# Designing a minibinder against yeast RUB1

The target is the NEDD8-like protein RUB1 from Saccharomyces cerevisiae.

Target sequence: MIVKVKTLTGKEISVELKESDLVYHIKELLEEKEGIPPSQQRLIFQGKQIDDKLTVTDAHLVEGMQLHLVLTLRGG

Starting binder sequence: GPYELTLPEFAAQAKVVLRDILANGIKTGDVEQAASNGKDVVDLFVDEVKKAGHSEYKEFRDELYDFMLNYAKEQGEQELYDYIVEARKQ

This is the structural model for those sequences.
């Protein structure tokens, strides 16, 4: 299935997933494409952060769903 | 890391997410849910601001709510505006 990830700059990145993939795998694919380490990434759908440890199925990801990629905040 | 944002950049990122949520709510007519989703985004980001040790979290929260209210006003969406006001009180 294809899920779309919208970045800070407004760029939309498509990622191809298998139902058995972990949500964390999205962060690995985004690292491959954008160079951002998974530890600096958060994935959000409709105001909720998606748990990395869930599978695509358990997180209820569906074809064409749009997620937001949010980068972590530097400590103050 | 080199991808960690400053507080102003973190606020700008939050606004991109909030705008998309509110615009979608207007498009679908589900403005109550959009305001609720917006509140969830604000709470998520404010929590990270607090945990990262920034003292400006109240100003940060106000900035995000002001952004949402202004967006609803600019779109002429009084019902959305009112739901955001109610969400802010929670």
């Amino acid at each position: 299935m294809i899920v779309k990830v919208k970045t800070l700059t407004g760029k939309e990145i498509s990622v191809e997933l298998k139902e058995s993939d972990l949500v964390y795998h999205i962060k690995e694919l985004l690292e491959e494409k954008e160079g951002i380490p998974p530890s600096q990434q958060r994935l959000i759908f409709q105001g909720k952060q998606i748990d990395d440890k869930l599978t695509v199925t358990d997180a209820h990801l569906v074809e064409g769903m749009q997620l937001h990629l949010v980068l972590t905040l530097r400590g103050g | 890391g080199p991808y960690e944002l400053t507080l102003p950049e973190f606020a700008a990122q939050a606004k991109v997410v909030l705008r998309d949520i509110l615009a979608n709510g207007i498009k679908t007519g589900d403005v109550e849910q959009a305001a609720s989703n917006g509140k969830d985004v604000v709470d998520l980001f404010v929590d990270e601001v607090k945990k990262a040790g920034h003292s400006e979290y109240k100003e940060f929260r106000d900035e995000l709510y002001d952004f949402m209210l202004n967006y609803a006003k600019e779109q002429g969406e009084q019902e959305l505006y009112d739901y955001i006001v109610e969400a802010r009180k929670q």

All structures and binding outcomes here are computed predictions, not measurements.

## The binder's loops and second helix

Is the D30K design predicted to bind better or worse than the reference, meaning the best design so far?

Neither; it is about the same. Binder position 30 lies in a loop with no lasting target contact as either aspartate or lysine, which probably explains why reversing its charge matters so little. The starting design remains the reference.

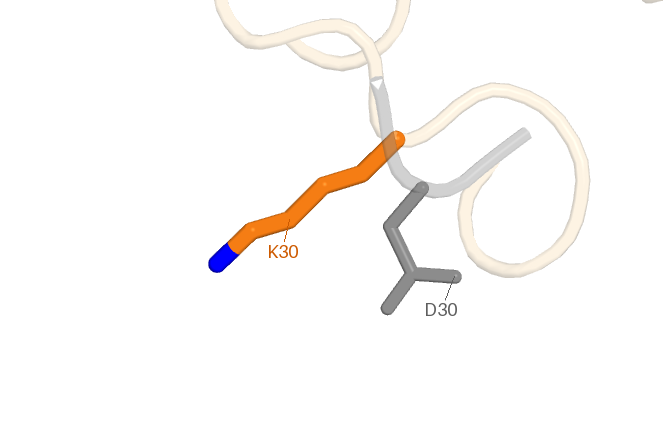
D30K, with the old side chain gray and the new one orange; target residues, blue in close-ups, are too distant to appear here. Dashes in these pictures mark polar contacts in a single prediction; the discussion ignores those that don't recur across predictions.

Suppose A52W were present: would this become a poorer binder?

No, it is predicted to be about as good. In helix 2, binder A52 rests on target L73 and shares a backbone hydrogen bond with target G76. Tryptophan instead lies against target L73 and G75 and bonds to the L73 backbone, while binder L5 loses backbone bonds to target T72 and R74. Gains and losses may cancel, and the edit is not kept.

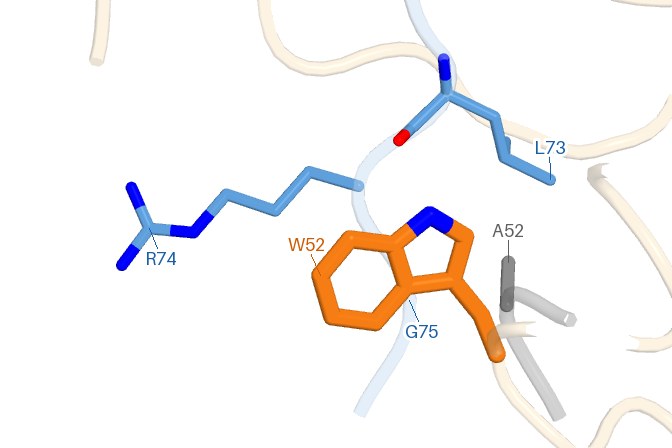
A52W beside target L73, R74 and G75.

After H54D, how well is the binder expected to bind?

Probably about as well as before. The binder's loop residue H54 touches target L73, G75 and G76 and hydrogen-bonds to the backbone of R74 and G76 in the target's tail. Aspartate holds none of these contacts, so they appear dispensable here. The reference is unchanged.

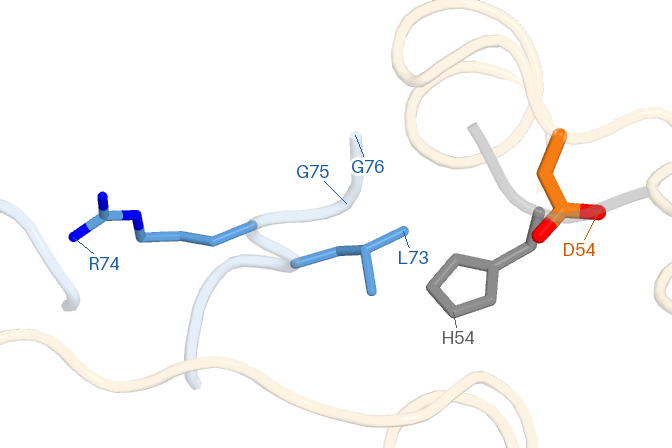
H54D with target L73, R74, G75 and G76.

In what direction, if any, would N37Q move predicted binding?

Slightly upward. Both amide side chains reach from helix 2 to target Q46. Glutamine's extra methylene may allow a more comfortable fit, though the contacts show no clear cause. N37Q is carried into the new reference.

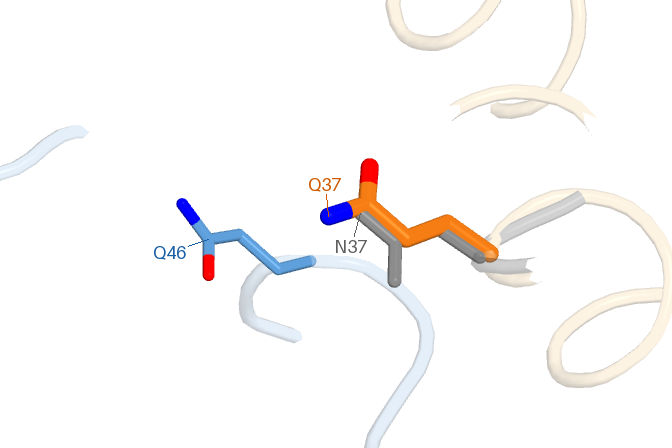
N37Q next to target Q46.

## The helices facing target L73 and I44

How does the T6D/F10T design compare with the reference?

It is predicted to bind more weakly. Binder F10, in helix 1, sits against target L73, which the smaller threonine only grazes. Binder loop position 6 is marginal with either residue. The binder also shifts, and its Y3 leaves target G35 and I36 for R74. Lost hydrophobic cover on target L73 is a plausible cause, but neither edit is tested alone. Both are dropped.

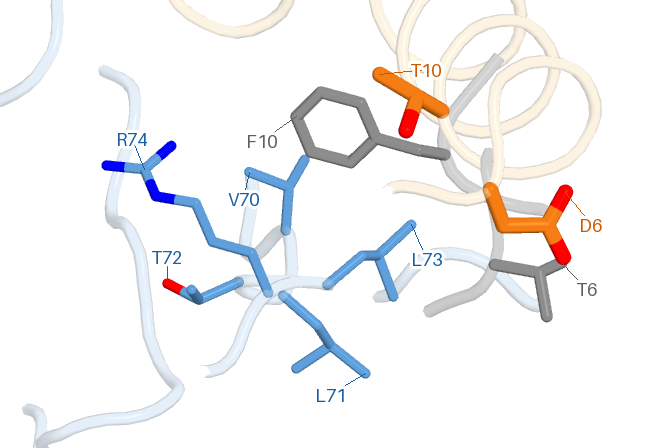
T6D/F10T with target V70, L71, T72, L73 and R74.

What is the modelled effect of Q37H/V49I?

Unfavourable: binding suffers. Both helix 2 positions keep their partners, 37 with target Q46 and 49 with target L73. Elsewhere, binder L7 loses target L73 and binder L44 loses target Q49. Neighbouring packing may be disturbed, but the contacts do not single out either edit. The reference stands.

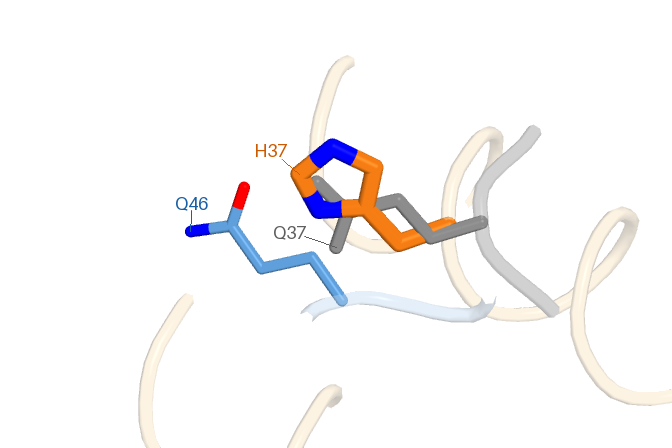
Q37H next to target Q46.

If you were weighing an order for F10I/L44T, should you expect better or worse binding?

Far worse; predicted binding drops sharply. Binder I10 still reaches target L73. In helix 2, binder L44 lies against target I44 and Q49, and threonine exchanges that packing for a hydrogen bond to the target's G47 backbone. Binder D40 also loses its salt bridge with target K48. A small polar residue probably suits the hydrophobic surface at target I44 poorly, although F10I may contribute. Neither edit is kept.

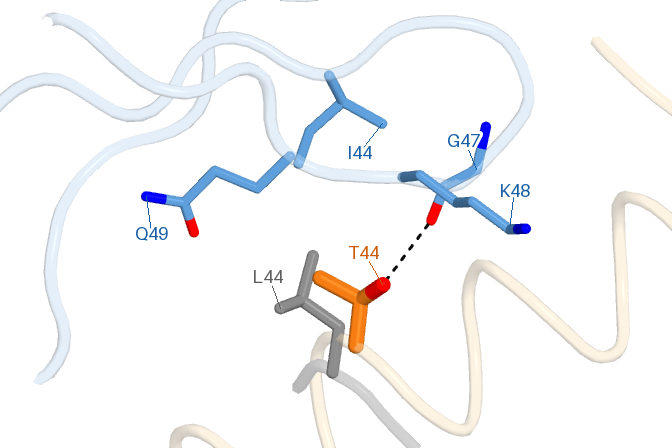
L44T with target I44, G47, K48 and Q49.

Suppose the binder carried F45M/E48Q: would it bind less well?

Yes, slightly, in the prediction. In helix 2, binder F45 spans target I44 and V70, whereas methionine reaches only V70. Binder E48 leans on target L73 and hydrogen-bonds to its backbone, while glutamine merely brushes target Q49 and L73. Either loss could matter, and this design alone cannot separate them. The reference stays.

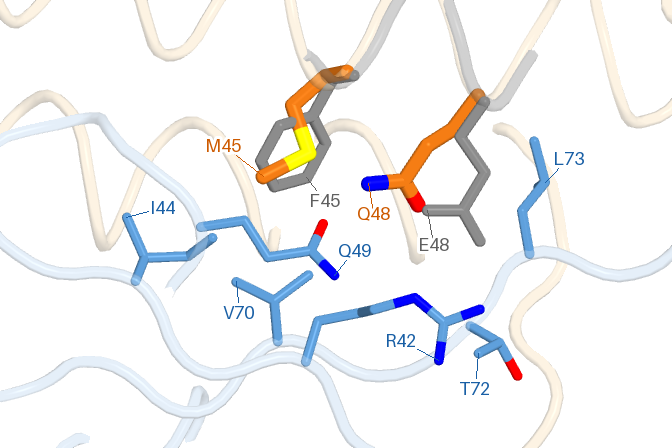
F45M/E48Q with target R42, I44, Q49, V70, T72 and L73.

## The rim and the target's sheet

With D40Y/A52Y in place, how well does the binder bind?

It is expected to bind about as well as before. In helix 2, binder Y40 keeps the contact with target G47 and replaces aspartate's salt bridge to target K48 with packing. Binder Y52 keeps target L73 and adds R74, but loses the backbone bond to G76. The rings seem to trade polar bonds for surface contact without net benefit, and neither is retained.

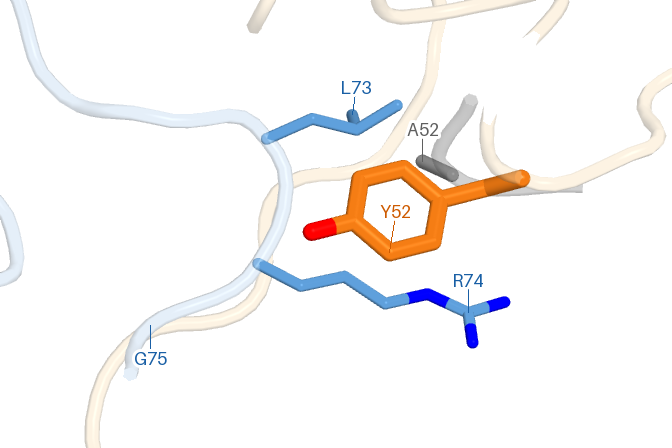
A52Y beside target L73, R74 and G75.

Which way, if any, does Y3V move computed binding?

It stays put. In the binder's opening loop, Y3 lies across target G35, I36, P37 and Q40 and hydrogen-bonds to the G35 backbone. Valine keeps only the packing and backbone bond to target Q40, suggesting that the ring's wider reach is not essential here. The reference keeps tyrosine.

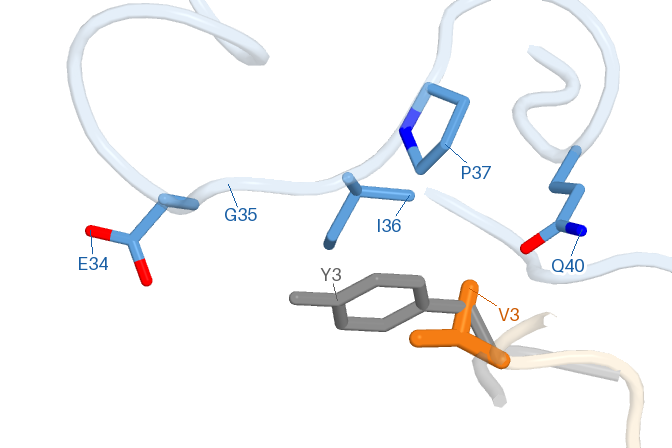
Y3V with target E34, G35, I36, P37 and Q40.

How does G1H/Q13S bind relative to the reference?

It is modelled to bind much as the reference does. Binder position 1 only skims target Q40 either way. In helix 1, binder Q13 touches target L8 and V70 and bonds to the L71 backbone, while serine retains just L8. Binder L5 and V16 gain contact with target L8, which may compensate. Neither edit goes forward.

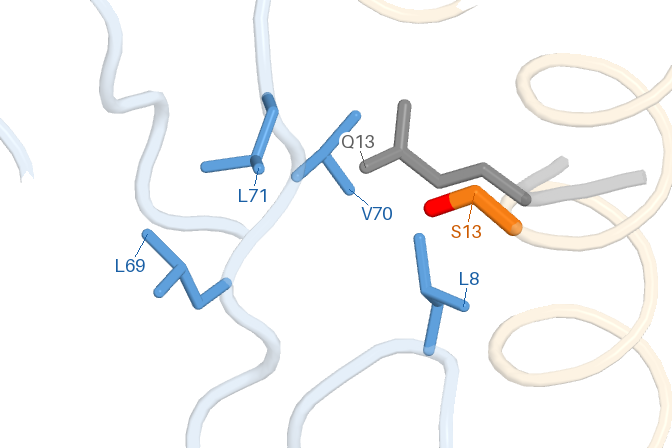
Q13S with target L8, L69, V70 and L71.

What effect does F45M have by itself?

Neutral: predicted binding is essentially unaltered. Methionine again keeps target V70 and loses target I44, so a flexible hydrophobic residue seems adequate here. The slight decline with F45M/E48Q therefore points to E48Q, alone or in combination with methionine. The reference retains F45.

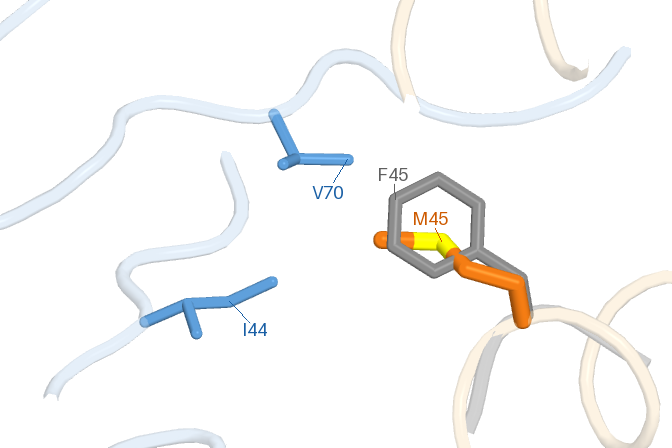
F45M facing target I44 and V70.

Before ordering Y3S/H54L, would you expect it to bind better or worse than the reference?

Worse; computed binding drops. Binder S3 touches and hydrogen-bonds to target Q40 but gives up G35, I36 and P37. Binder L54 hardly reaches the target's tail, and binder A52 loses target L73 and G76. Each position tolerates a different edit alone, so loosening both loops together may be the problem, though these particular side chains could also be responsible. Both edits are discarded.

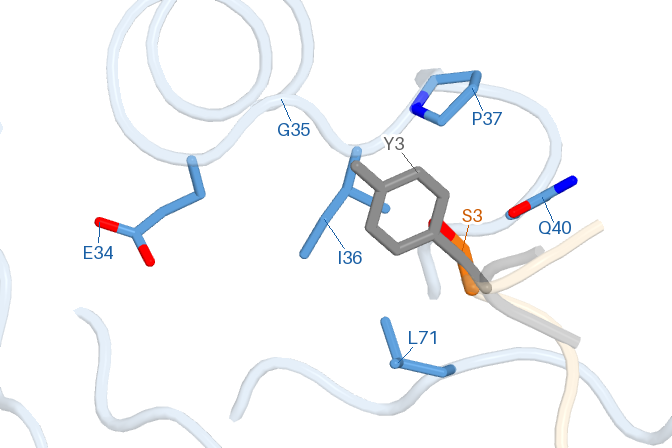
Y3S with target E34, G35, I36, P37, Q40 and L71.

Would D20W/H54A make this a poorer binder?

Yes, a far poorer one by prediction. In helix 1, binder D20 forms a salt bridge with target K6 and a hydrogen bond with target H68. Tryptophan lies against target Q66 and H68 with neither bond, while binder A54 loses histidine's hold on the tail. Since H54D sheds that hold harmlessly, suspicion falls on losing the binder's D20, but D20W is never tested alone. The reference is unchanged.

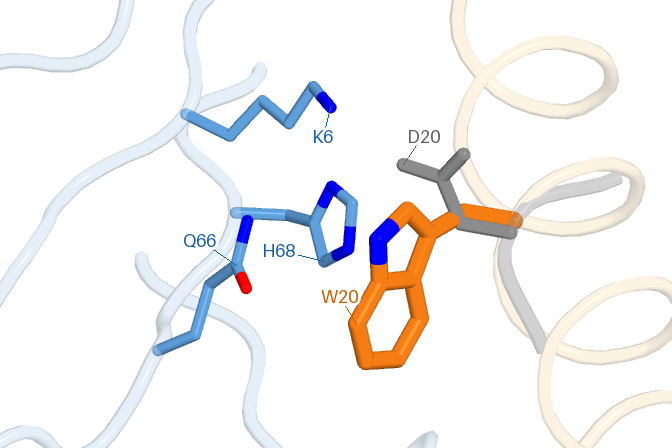
D20W with target K6, Q66 and H68.

## The target's I44 patch and tail

After L44F/H54Y, how well is the binder predicted to bind?

Probably slightly better than before. Binder F44 keeps leucine's contacts with target I44 and Q49 and adds R42. Binder Y54 still covers target L73, G75 and G76, retaining the hydrogen bond to the backbone of R74 but not G76. Binder F45 meanwhile loses target I44, and binder E48 loses target L73. Broader coverage by the ring at 44 may outweigh these losses, but credit cannot be assigned to one edit. Both join N37Q in the reference.

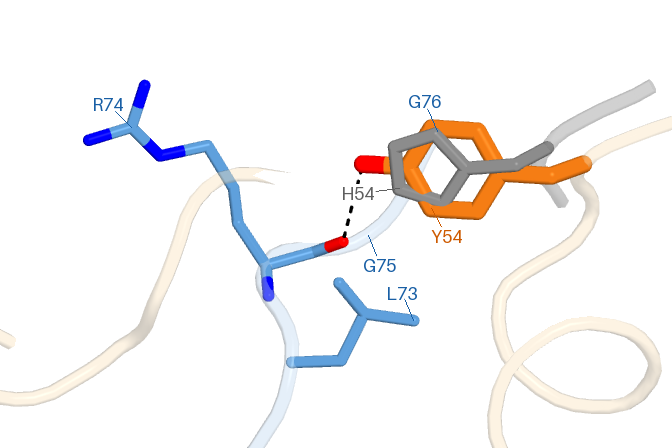
H54Y beside target L73, R74, G75 and G76.

In what direction, if any, does V41F/V49I take modelled binding?

Upward. In helix 2, binder V41 touches only target G47. Phenylalanine also reaches target I44 and V70, and its backbone hydrogen-bonds to that of G47. Binder position 49 stays on target L73, binder E48 gains a salt bridge with target R42, and binder F45 leaves target V70. Fuller hydrophobic packing by F41 is an appealing explanation, but V49I, also present in the weaker Q37H/V49I design, is never isolated. Both edits are kept.

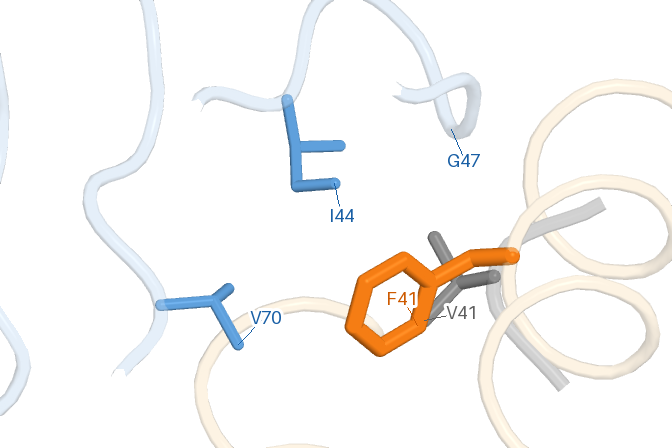
V41F facing target I44, G47 and V70.

## The whole interface

The best design overall carries N37Q/V41F/L44F/V49I/H54Y. It is predicted to bind far better than the starting design, and its interface is modelled with confidence.

Final binder sequence: GPYELTLPEFAAQAKVVLRDILANGIKTGDVEQAASQGKDFVDFFVDEIKKAGYSEYKEFRDELYDFMLNYAKEQGEQELYDYIVEARKQ

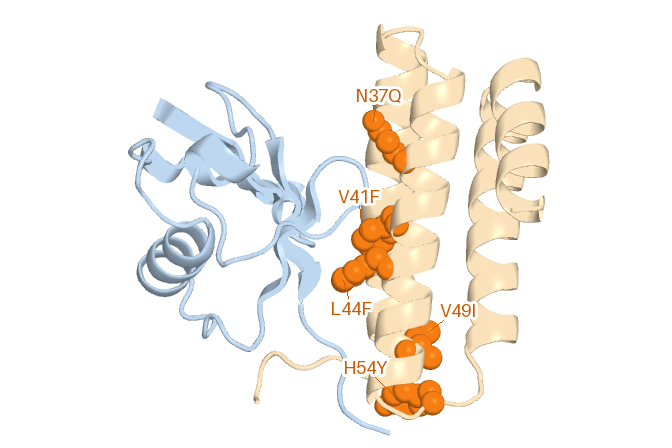
The final complex, with the target pale blue, the binder pale orange and side chains that differ from the start as orange spheres.

The predictions favor large hydrophobic side chains over target I44 and V70. Binder F41 and F44 supply them, although each arrives with a partner edit. Around target L73, the favored design keeps binder L7, F10, I49 and A52 nonpolar, with Y54 lying along the tail and the binder's L5 backbone bonded to target T72 and R74.

At the edges, the predictions favor matched polar residues: acidic binder D20 opposite target K6 and H68, acidic binder E48 opposite target R42, and, slightly, glutamine at binder position 37 beside target Q46. Binder positions 3, 30, 45, 52 and 54 each tolerate the single edit tried there, so a visible contact is not always a necessary one.

The changes to avoid, all inferred from paired edits, are small polar residues at binder positions 10 and 44, removal of the acid at binder position 20 or, less severely, 48, and loss of the rings at binder positions 3 and 54 together.